# Side-chain swaps in a minibinder against LppP/LprE

A lone tryptophan stands out among the glycine- and serine-rich loops of this site on the Corynebacterium LppP/LprE lipoprotein. Facing it is a helical minibinder of 65 residues. Every structure and binding effect here is inferred by computation, not observed.

Target sequence: MAPAATSTTKEDTDTQQDETPSTSAAREEKTTRPVPPNVLLDDEEPAPKTEAAPEPDTSCGSGDAQSAFAQGVSQVPLWGTIGWELFDPSGYDPCASLSWETLMVEGGSSSSPFHIMLFNHGEYLGTATAKPYGFAPTIERVSDSEIAVTYHWPREGEGNANRSGTTDAGFRWDETQQKVIMSGDVPPTA

Starting binder: QLSFLAIKNLDSKEYMRYFMQVLDYFMDGEVSDELIEQYLYLREKLKEKYSDPDIEAIEEFYFGR

Predicted starting complex, target first:
């Protein structure tokens, strides 16, 4: 059983964007505000037909990377009983359809567990993968709605400092499904 | 490597960070009497805040890889 492959089970990583930890739906509220006209089937569900062009430039969330971390981190499952600290806020963009922040386990080091928080216009969506992985991932923006993640891990016989293994994953916000879709793979279990 | 005097002045979050750094040194093949003493001290300090299963999970994360 390959643990890395397991973490990409259908529940969190099929090709759909993602279920991995989806939460895109989790917002419950509604929204009758102008922004999402997904007006409802029972009156409060927003209408789905508007997915053509989101209005990202006019739909920015408020707040900065630190406040987005603070609002979302309580929804990130603890590692045992150990929490998370904000490691790299630089991927946060409240105006983007997909943006991210990297978390490190509290007190961690470069080899410790890391998680990736994902956001849609500043709204927290969940972590990119159900499990955290060792070593800070390298993350690059591909587009307003898509990022590429490279995970790092030590090959057989390597120590942590000279790790050379890589695994590539992609995460893309799908406006129609209101979910993140994952492609690629997760690293082997540490 | 941090000396014992500096380690004794850390707060609890810093104990975890240095504990994980010591584990990284072990995984990179570095072992010395001083590093082992630092490990044992930091591990005992962590028990003031973390449970044995949490500490063991950290060790398994590092040593199982």
């Amino acid at each position: 059983m390959a643990p890395a492959a397991t973490s990409t089970t259908k529940e969190d990583t099929d090709t759909q964007q993602d279920e991995t930890p989806s939460t895109s739906a989790a917002r419950e509220e509604k929204t009758t505000r102008p922004v999402p006209p997904n007006v409802l089937l029972d009156d409060e569900e927003p209408a789905p037909k508007t997915e053509a062009a989101p209005e990202p430039d006019t739909s920015c969330g408020s707040g900065d990377a630190q406040s987005a971390f603070a609002q979302g981190v309580s929804q990130v499952p603890l590692w045992g009983t150990i929490g998370w600290e904000l490691f790299d806020p630089s991927g946060y963009d409240p105006c983007a359809s997909l943006s991210w922040e990297t978390l490190m386990v509290e007190g961690g080091s470069s080899s410790s567990p890391f998680h990736i928080m994902l956001f849609n216009h500043g709204e927290y969506l969940g972590t990119a993968t159900a499990k955290p992985y060792g070593f800070a991932p390298t993350i690059e923006r591909v587009s307003d709605s898509e990022i590429a993640v490279t995970y790092h891990w030590p090959r057989e016989g390597e120590g942590n400092a000279n790790r050379s293994g890589t695994t590539d994953a992609g995460f893309r916000w799908d406006e129609t499904q209101q979910k993140v879709i994952m492609s690629g793979d997760v690293p082997p279990t540490a | 490597q941090l000396s014992f005097l500096a380690i004794k002045n850390l707060d609890s979050k810093e104990y975890m960070r240095y504990f994980m750094q010591v584990l990284d040194y072990f995984m990179d093949g570095e072992v010395s009497d001083e590093l082992i003493e630092q490990y044992l001290y930091l591990r005992e300090k962590l028990k003031e805040k973390y449970s044995d299963p949490d500490i063991e999970a950290i060790e398994e994360f590092y040593f199982g890889r």

Each mutant is built on the running best, initially the starting binder, and its swaps carry forward only if it takes that place.

## Mutant 1

Binder tyrosine 50, a loop residue resting against the target's Ile82, changes to methionine. In predicted binding, this is a step backward from the running best. Methionine only grazes Ile82, and the binder's Asp54 loses contact with it too, so the ring may help seat this edge of the interface.

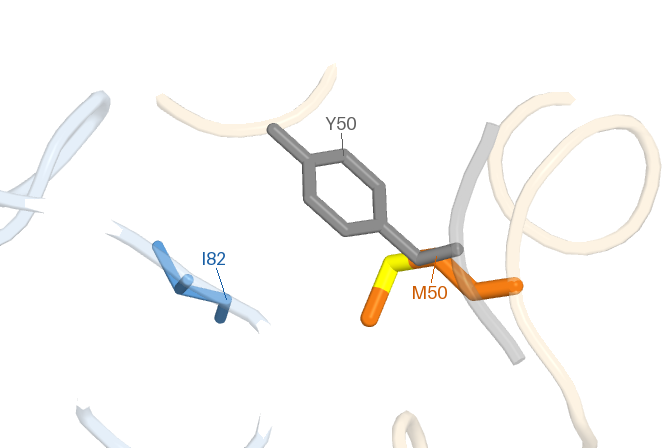
Tyrosine 50 to methionine beside Ile82, with the old side chain gray, the new one orange and the target blue. Throughout, dashed lines are the polar contacts of just the one model drawn; the text counts only contacts that most of the models share.

## Mutant 2

Binder alanine 57, in helix 4 and scarcely reaching the target's Trp79, changes to leucine. The swap is predicted to make the binder far superior, and it becomes the running best. Leucine lies against Trp79, probably burying indole surface that a methyl group leaves exposed.

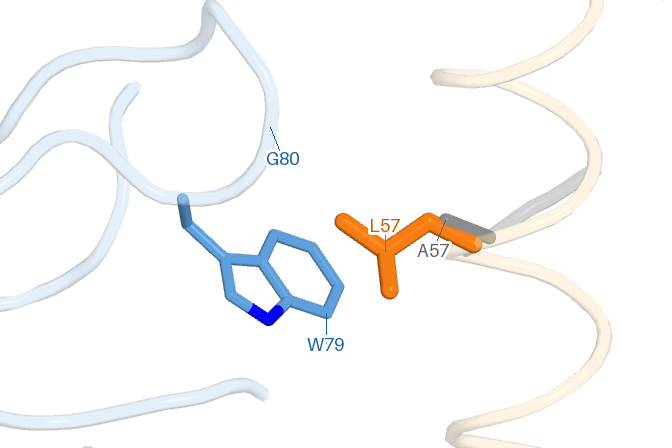
Alanine 57 to leucine, with target Trp79 and Gly80.

## Mutant 3

Three binder swaps come together: methionine 20 to leucine, aspartate 28 to tyrosine and isoleucine 58 to valine. On the target, the methionine touches Val105, Gly108 and Ser112, the aspartate hydrogen-bonds to the Asn160 and Ala161 backbone, and the isoleucine spans Trp79 and Ile82.

Computed affinity turns out much lower. Leucine keeps only Gly108 and valine only Trp79, while tyrosine trades hydrogen bonds for packing. The losses may add up, but no swap can be singled out.

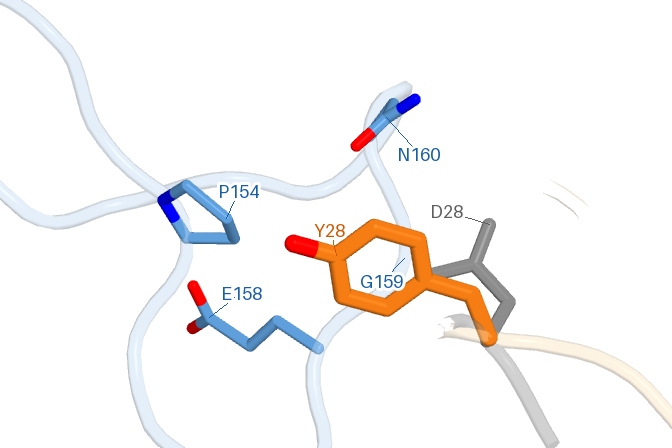
Aspartate 28 to tyrosine near target Pro154, Gly159 and Asn160, with the old binder overlaid on the new pose.

## Mutant 4

The binder changes methionine 20 to glutamine and tyrosine 50 to aspartate, at its contacts around the target's Val105 and Ile82 respectively. Modelled binding takes a large step backward. Glutamine hydrogen-bonds to the target's Glu106 backbone, aspartate finds no lasting partner, and the binder shifts. Making both packing residues more polar plausibly unseats it.

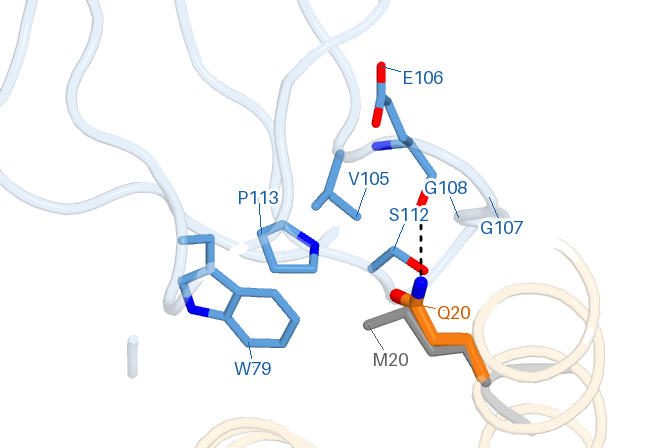
Methionine 20 to glutamine near target Val105 to Gly108, with the old binder overlaid on the new pose.

## Mutant 5

The binder swaps are aspartate 28 to tyrosine, tyrosine 50 to tryptophan and aspartate 54 to alanine. The first two face the target's Asn160 loop and Ile82, while Asp54 hydrogen-bonds to its Thr81. This binder is expected to be far inferior to the running best. Tryptophan still meets Ile82, but the pose moves, perhaps because both aspartates' hydrogen bonds are gone.

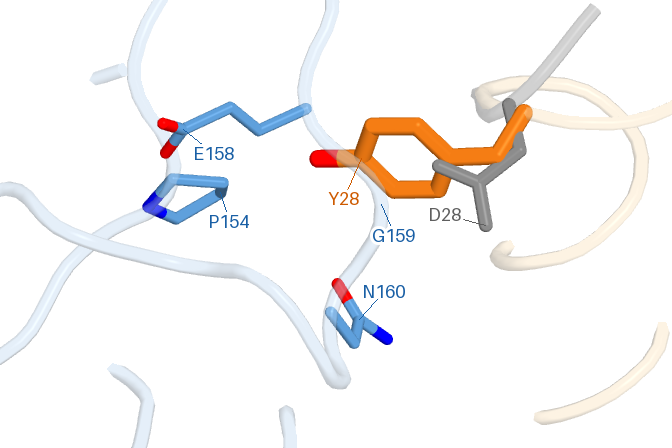
Aspartate 28 to tyrosine near target Gly159 and Asn160, with the old binder superposed on the new pose.

## Mutant 6

Binder leucine 57, lying against the target's Trp79, changes to glutamate. Predicted affinity falls sharply. Glutamate still touches Trp79 and even hydrogen-bonds to it, but that probably cannot repay the cost of partly burying a charge.

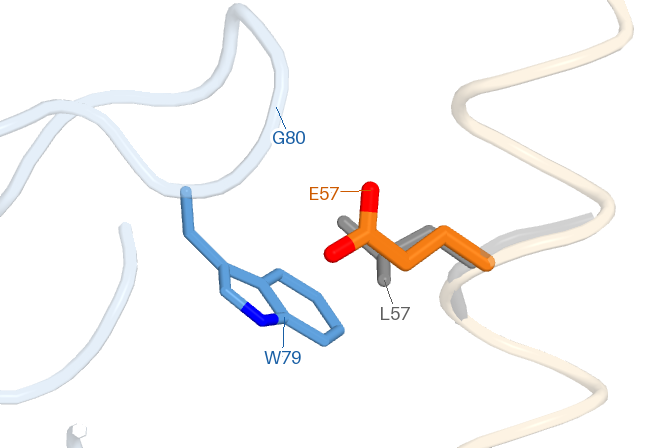
Leucine 57 to glutamate, with target Trp79 and Gly80.

## Mutant 7

The binder changes aspartate 24 to tyrosine, leucine 57 to phenylalanine and phenylalanine 61 to threonine. Asp24 hydrogen-bonds to the target's Ser111 and Asn160. The other two share Trp79, with Phe61 also reaching target Ser112, Pro113 and Ala190.

For predicted binding, this is a major setback. No reliable pose emerges, so contacts cannot apportion the blame.

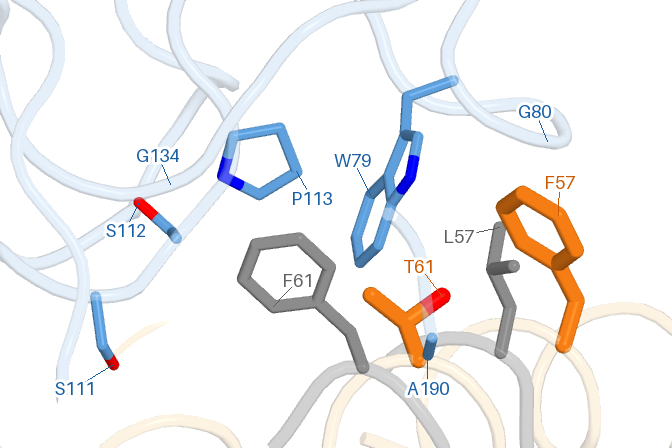
Phenylalanine 61 to threonine and leucine 57 to phenylalanine, with target Trp79, Ser112 and Pro113.

## Mutant 8

Binder aspartate 54, at the target's Thr81 and Ile82, changes to serine, and phenylalanine 61, against Trp79 and Pro113, to tyrosine. The pair makes the modelled binder far inferior to the running best. Serine keeps the Thr81 hydrogen bonds but loses the packing, while tyrosine bonds to the target's Ser111 backbone and leaves Ala190. Either the lost packing or a poorly accommodated hydroxyl could be responsible.

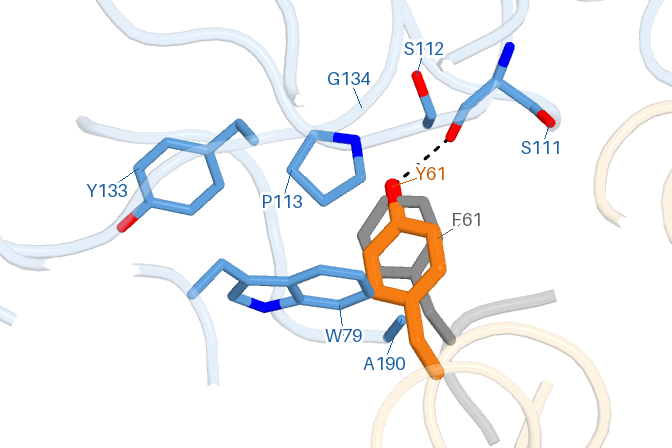
Phenylalanine 61 to tyrosine among target Trp79, Ser111, Ser112 and Pro113.

## Mutant 9

Binder leucine 57, the partner of target Trp79, changes to proline. Computed affinity comes out far lower, and the binder cannot be placed with confidence. Proline lacks an amide hydrogen and likely distorts helix 4.

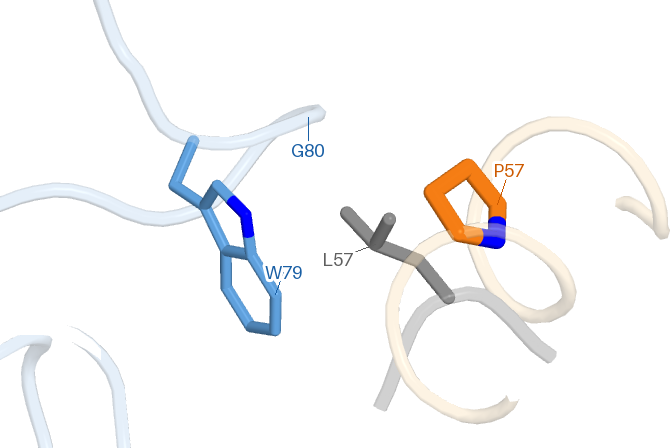
Leucine 57 to proline, with target Trp79 and Gly80.

## Mutant 10

Binder aspartate 28, bonded to the backbone of target Asn160 and Ala161, changes to proline. In predicted binding, this is neither a clear gain nor a loss. Proline makes no lasting contact, and the binder's Arg17 loses its salt bridge to target Glu85. Apparently neither interaction is indispensable, though the contacts do not explain why.

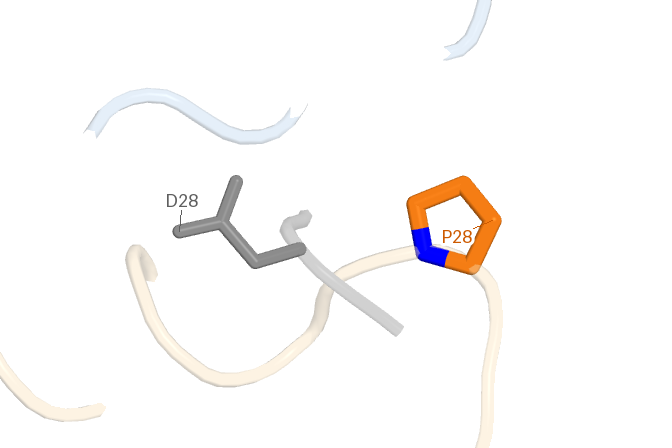
Aspartate 28 to proline, with the old binder overlaid on the new pose and no target residue near enough to draw.

## Mutant 11

Binder phenylalanine 61, nestled among target Trp79, Ser112, Pro113 and Ala190, changes to arginine. The result is expected to bind far less well than the running best. Arginine still touches Trp79 and Pro113 and bonds to the backbone of Ser111 and Ala190, yet this niche seems to prefer a nonpolar ring to a charge.

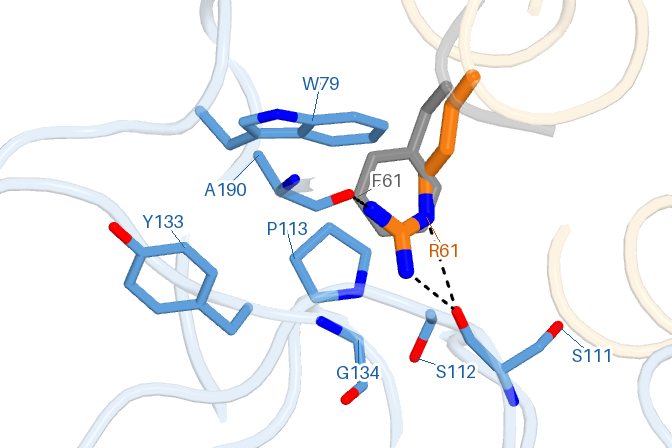
Phenylalanine 61 to arginine among target Trp79, Ser111, Pro113 and Ala190.

## Mutant 12

The binder changes arginine 17 to glutamate, aspartate 28 to glutamate and tyrosine 50 to arginine. Arg17 pairs with the target's Glu85 and hydrogen-bonds to its Gly107 and Gly108; the others meet its Asn160 loop and Ile82.

Modelled affinity drops steeply. The pose shifts, both glutamates make only packing contacts, and Arg50 has no stable partner. Repulsion between binder Glu17 and target Glu85 may contribute.

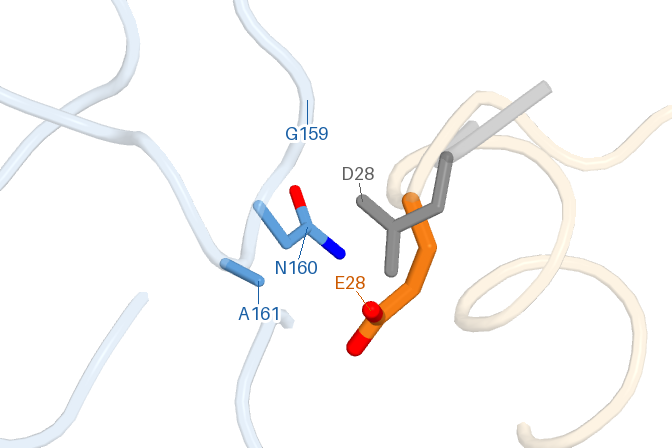
Aspartate 28 to glutamate, with target Gly159, Asn160 and Ala161.

## Mutant 13

In helix 2, binder methionine 16, against target Gly107, changes to threonine, and methionine 20, against Val105, Gly108 and Ser112, to histidine. Predicted binding improves, making this the running best. Threonine keeps Gly107, while histidine holds only Gly108. These sparser contacts do not explain the gain, and neither swap can claim it alone.

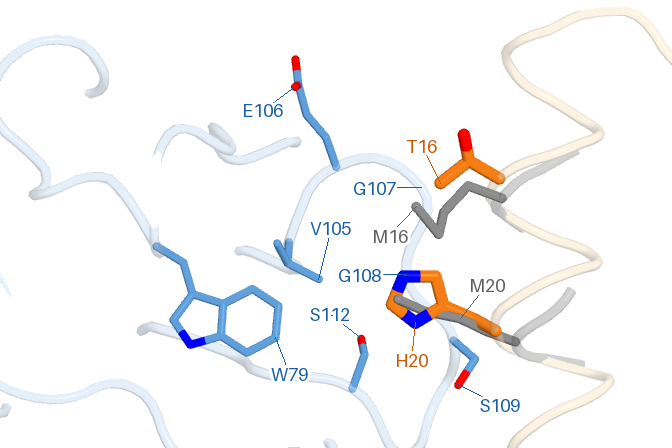
Methionine 20 to histidine and methionine 16 to threonine, with target Val105, Gly107, Gly108 and Ser112.

## Mutant 14

Binder isoleucine 58, spanning target Trp79 and Ile82, changes to valine. The swap leaves predicted binding roughly on par with the running best. Valine gives up Ile82 but retains Trp79, suggesting that the extra carbon contributes little.

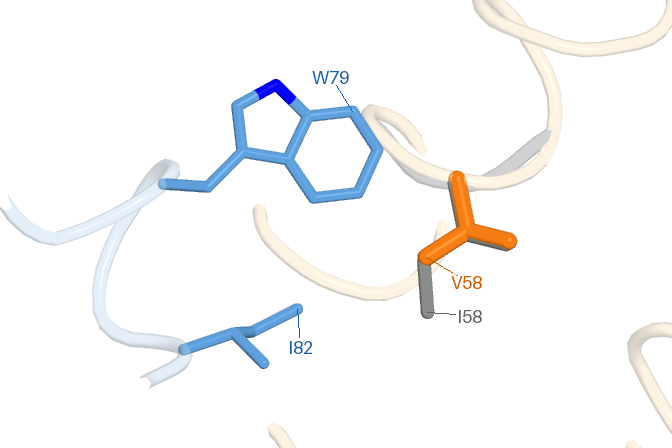
Isoleucine 58 to valine, with target Trp79 and Ile82.

## Mutant 15

The binder swaps are arginine 17 to alanine, aspartate 24 to arginine and phenylalanine 61 to lysine. Their target partners include, respectively, Glu85, the serine loop with Asn160, and Trp79 with Pro113. Computed affinity turns out far lower. There is no trustworthy pose to inspect, but disturbing three patches at once probably leaves too little to hold the binder.

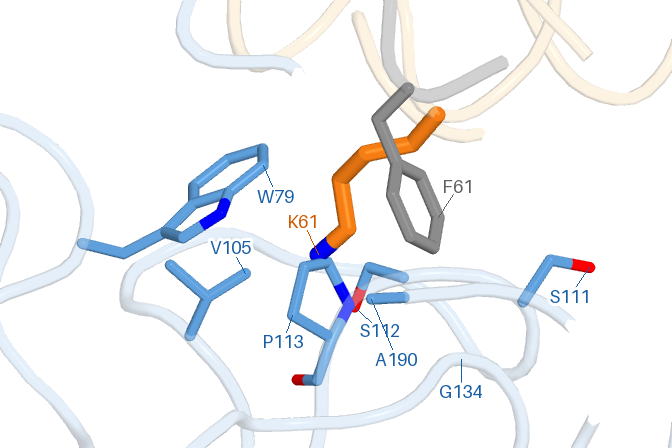
Phenylalanine 61 to lysine near target Trp79, Ser112 and Pro113, with the mutant overlaid on the earlier pose.

## Mutant 16

The binder changes tyrosine 15 to glutamine, threonine 16 back to methionine and isoleucine 58 to valine. Tyr15 has no regular target partner, Thr16 touches Gly107, and Ile58 meets Trp79 and Ile82.

In modelled binding, the combination is an improvement and becomes the running best. Gln15 stays off the target, Met16 keeps Gly107 and Val58 keeps Trp79. Elsewhere, binder Lys13 gains a salt bridge to target Glu85, and binder His20 reaches Ser112. A subtle reseating may underlie the gain, though its source is not isolated.

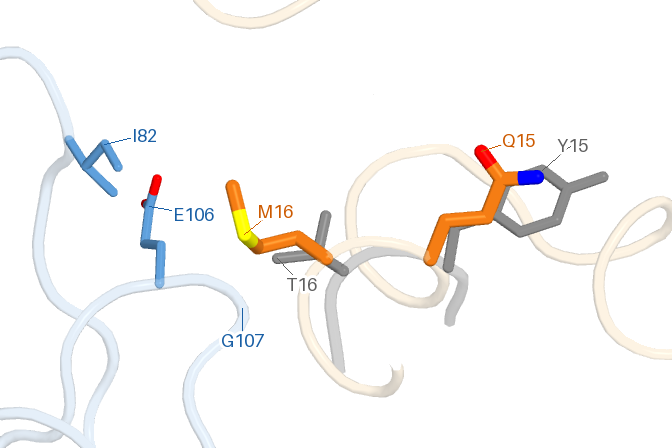
Threonine 16 to methionine and tyrosine 15 to glutamine, with target Ile82, Glu106 and Gly107.

## What this target wants

Mutant 16 is the overall best, with a confidently modelled interface and far better predicted binding than the start. It differs from the start by Gln15, His20, Leu57 and Val58.

Final binder: QLSFLAIKNLDSKEQMRYFHQVLDYFMDGEVSDELIEQYLYLREKLKEKYSDPDIELVEEFYFGR

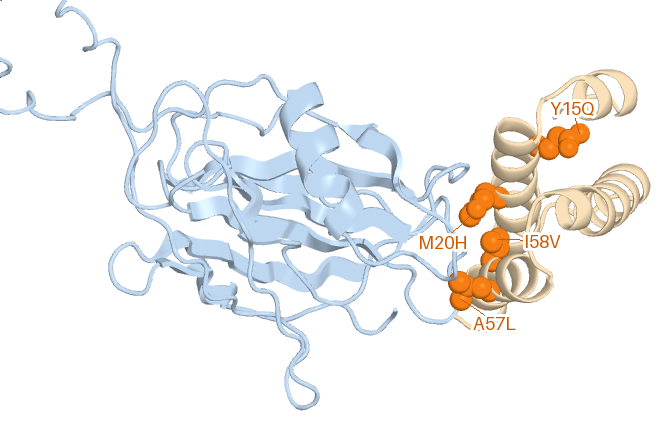
The final complex, with the target pale blue, the binder pale orange and side chains that differ from the start as orange spheres.

The predictions most clearly favor nonpolar cover for the target's Trp79 from binder helix 4: leucine at 57, phenylalanine at 61, and isoleucine or valine at 58. They disfavor glutamate or proline at 57 and arginine at 61, even where new hydrogen bonds form.

Around that core, the favored binders keep Arg17 by target Glu85 and Gly107, Asp24 at Ser111 and Asn160, and Asp54 at Thr81, although these three are only ever swapped alongside others. Tyrosine is preferred to methionine at binder position 50. Histidine at 20 suits the target's glycine-rich loop with either methionine or threonine at 16, while position 28 can give up its hydrogen bonds at little predicted cost.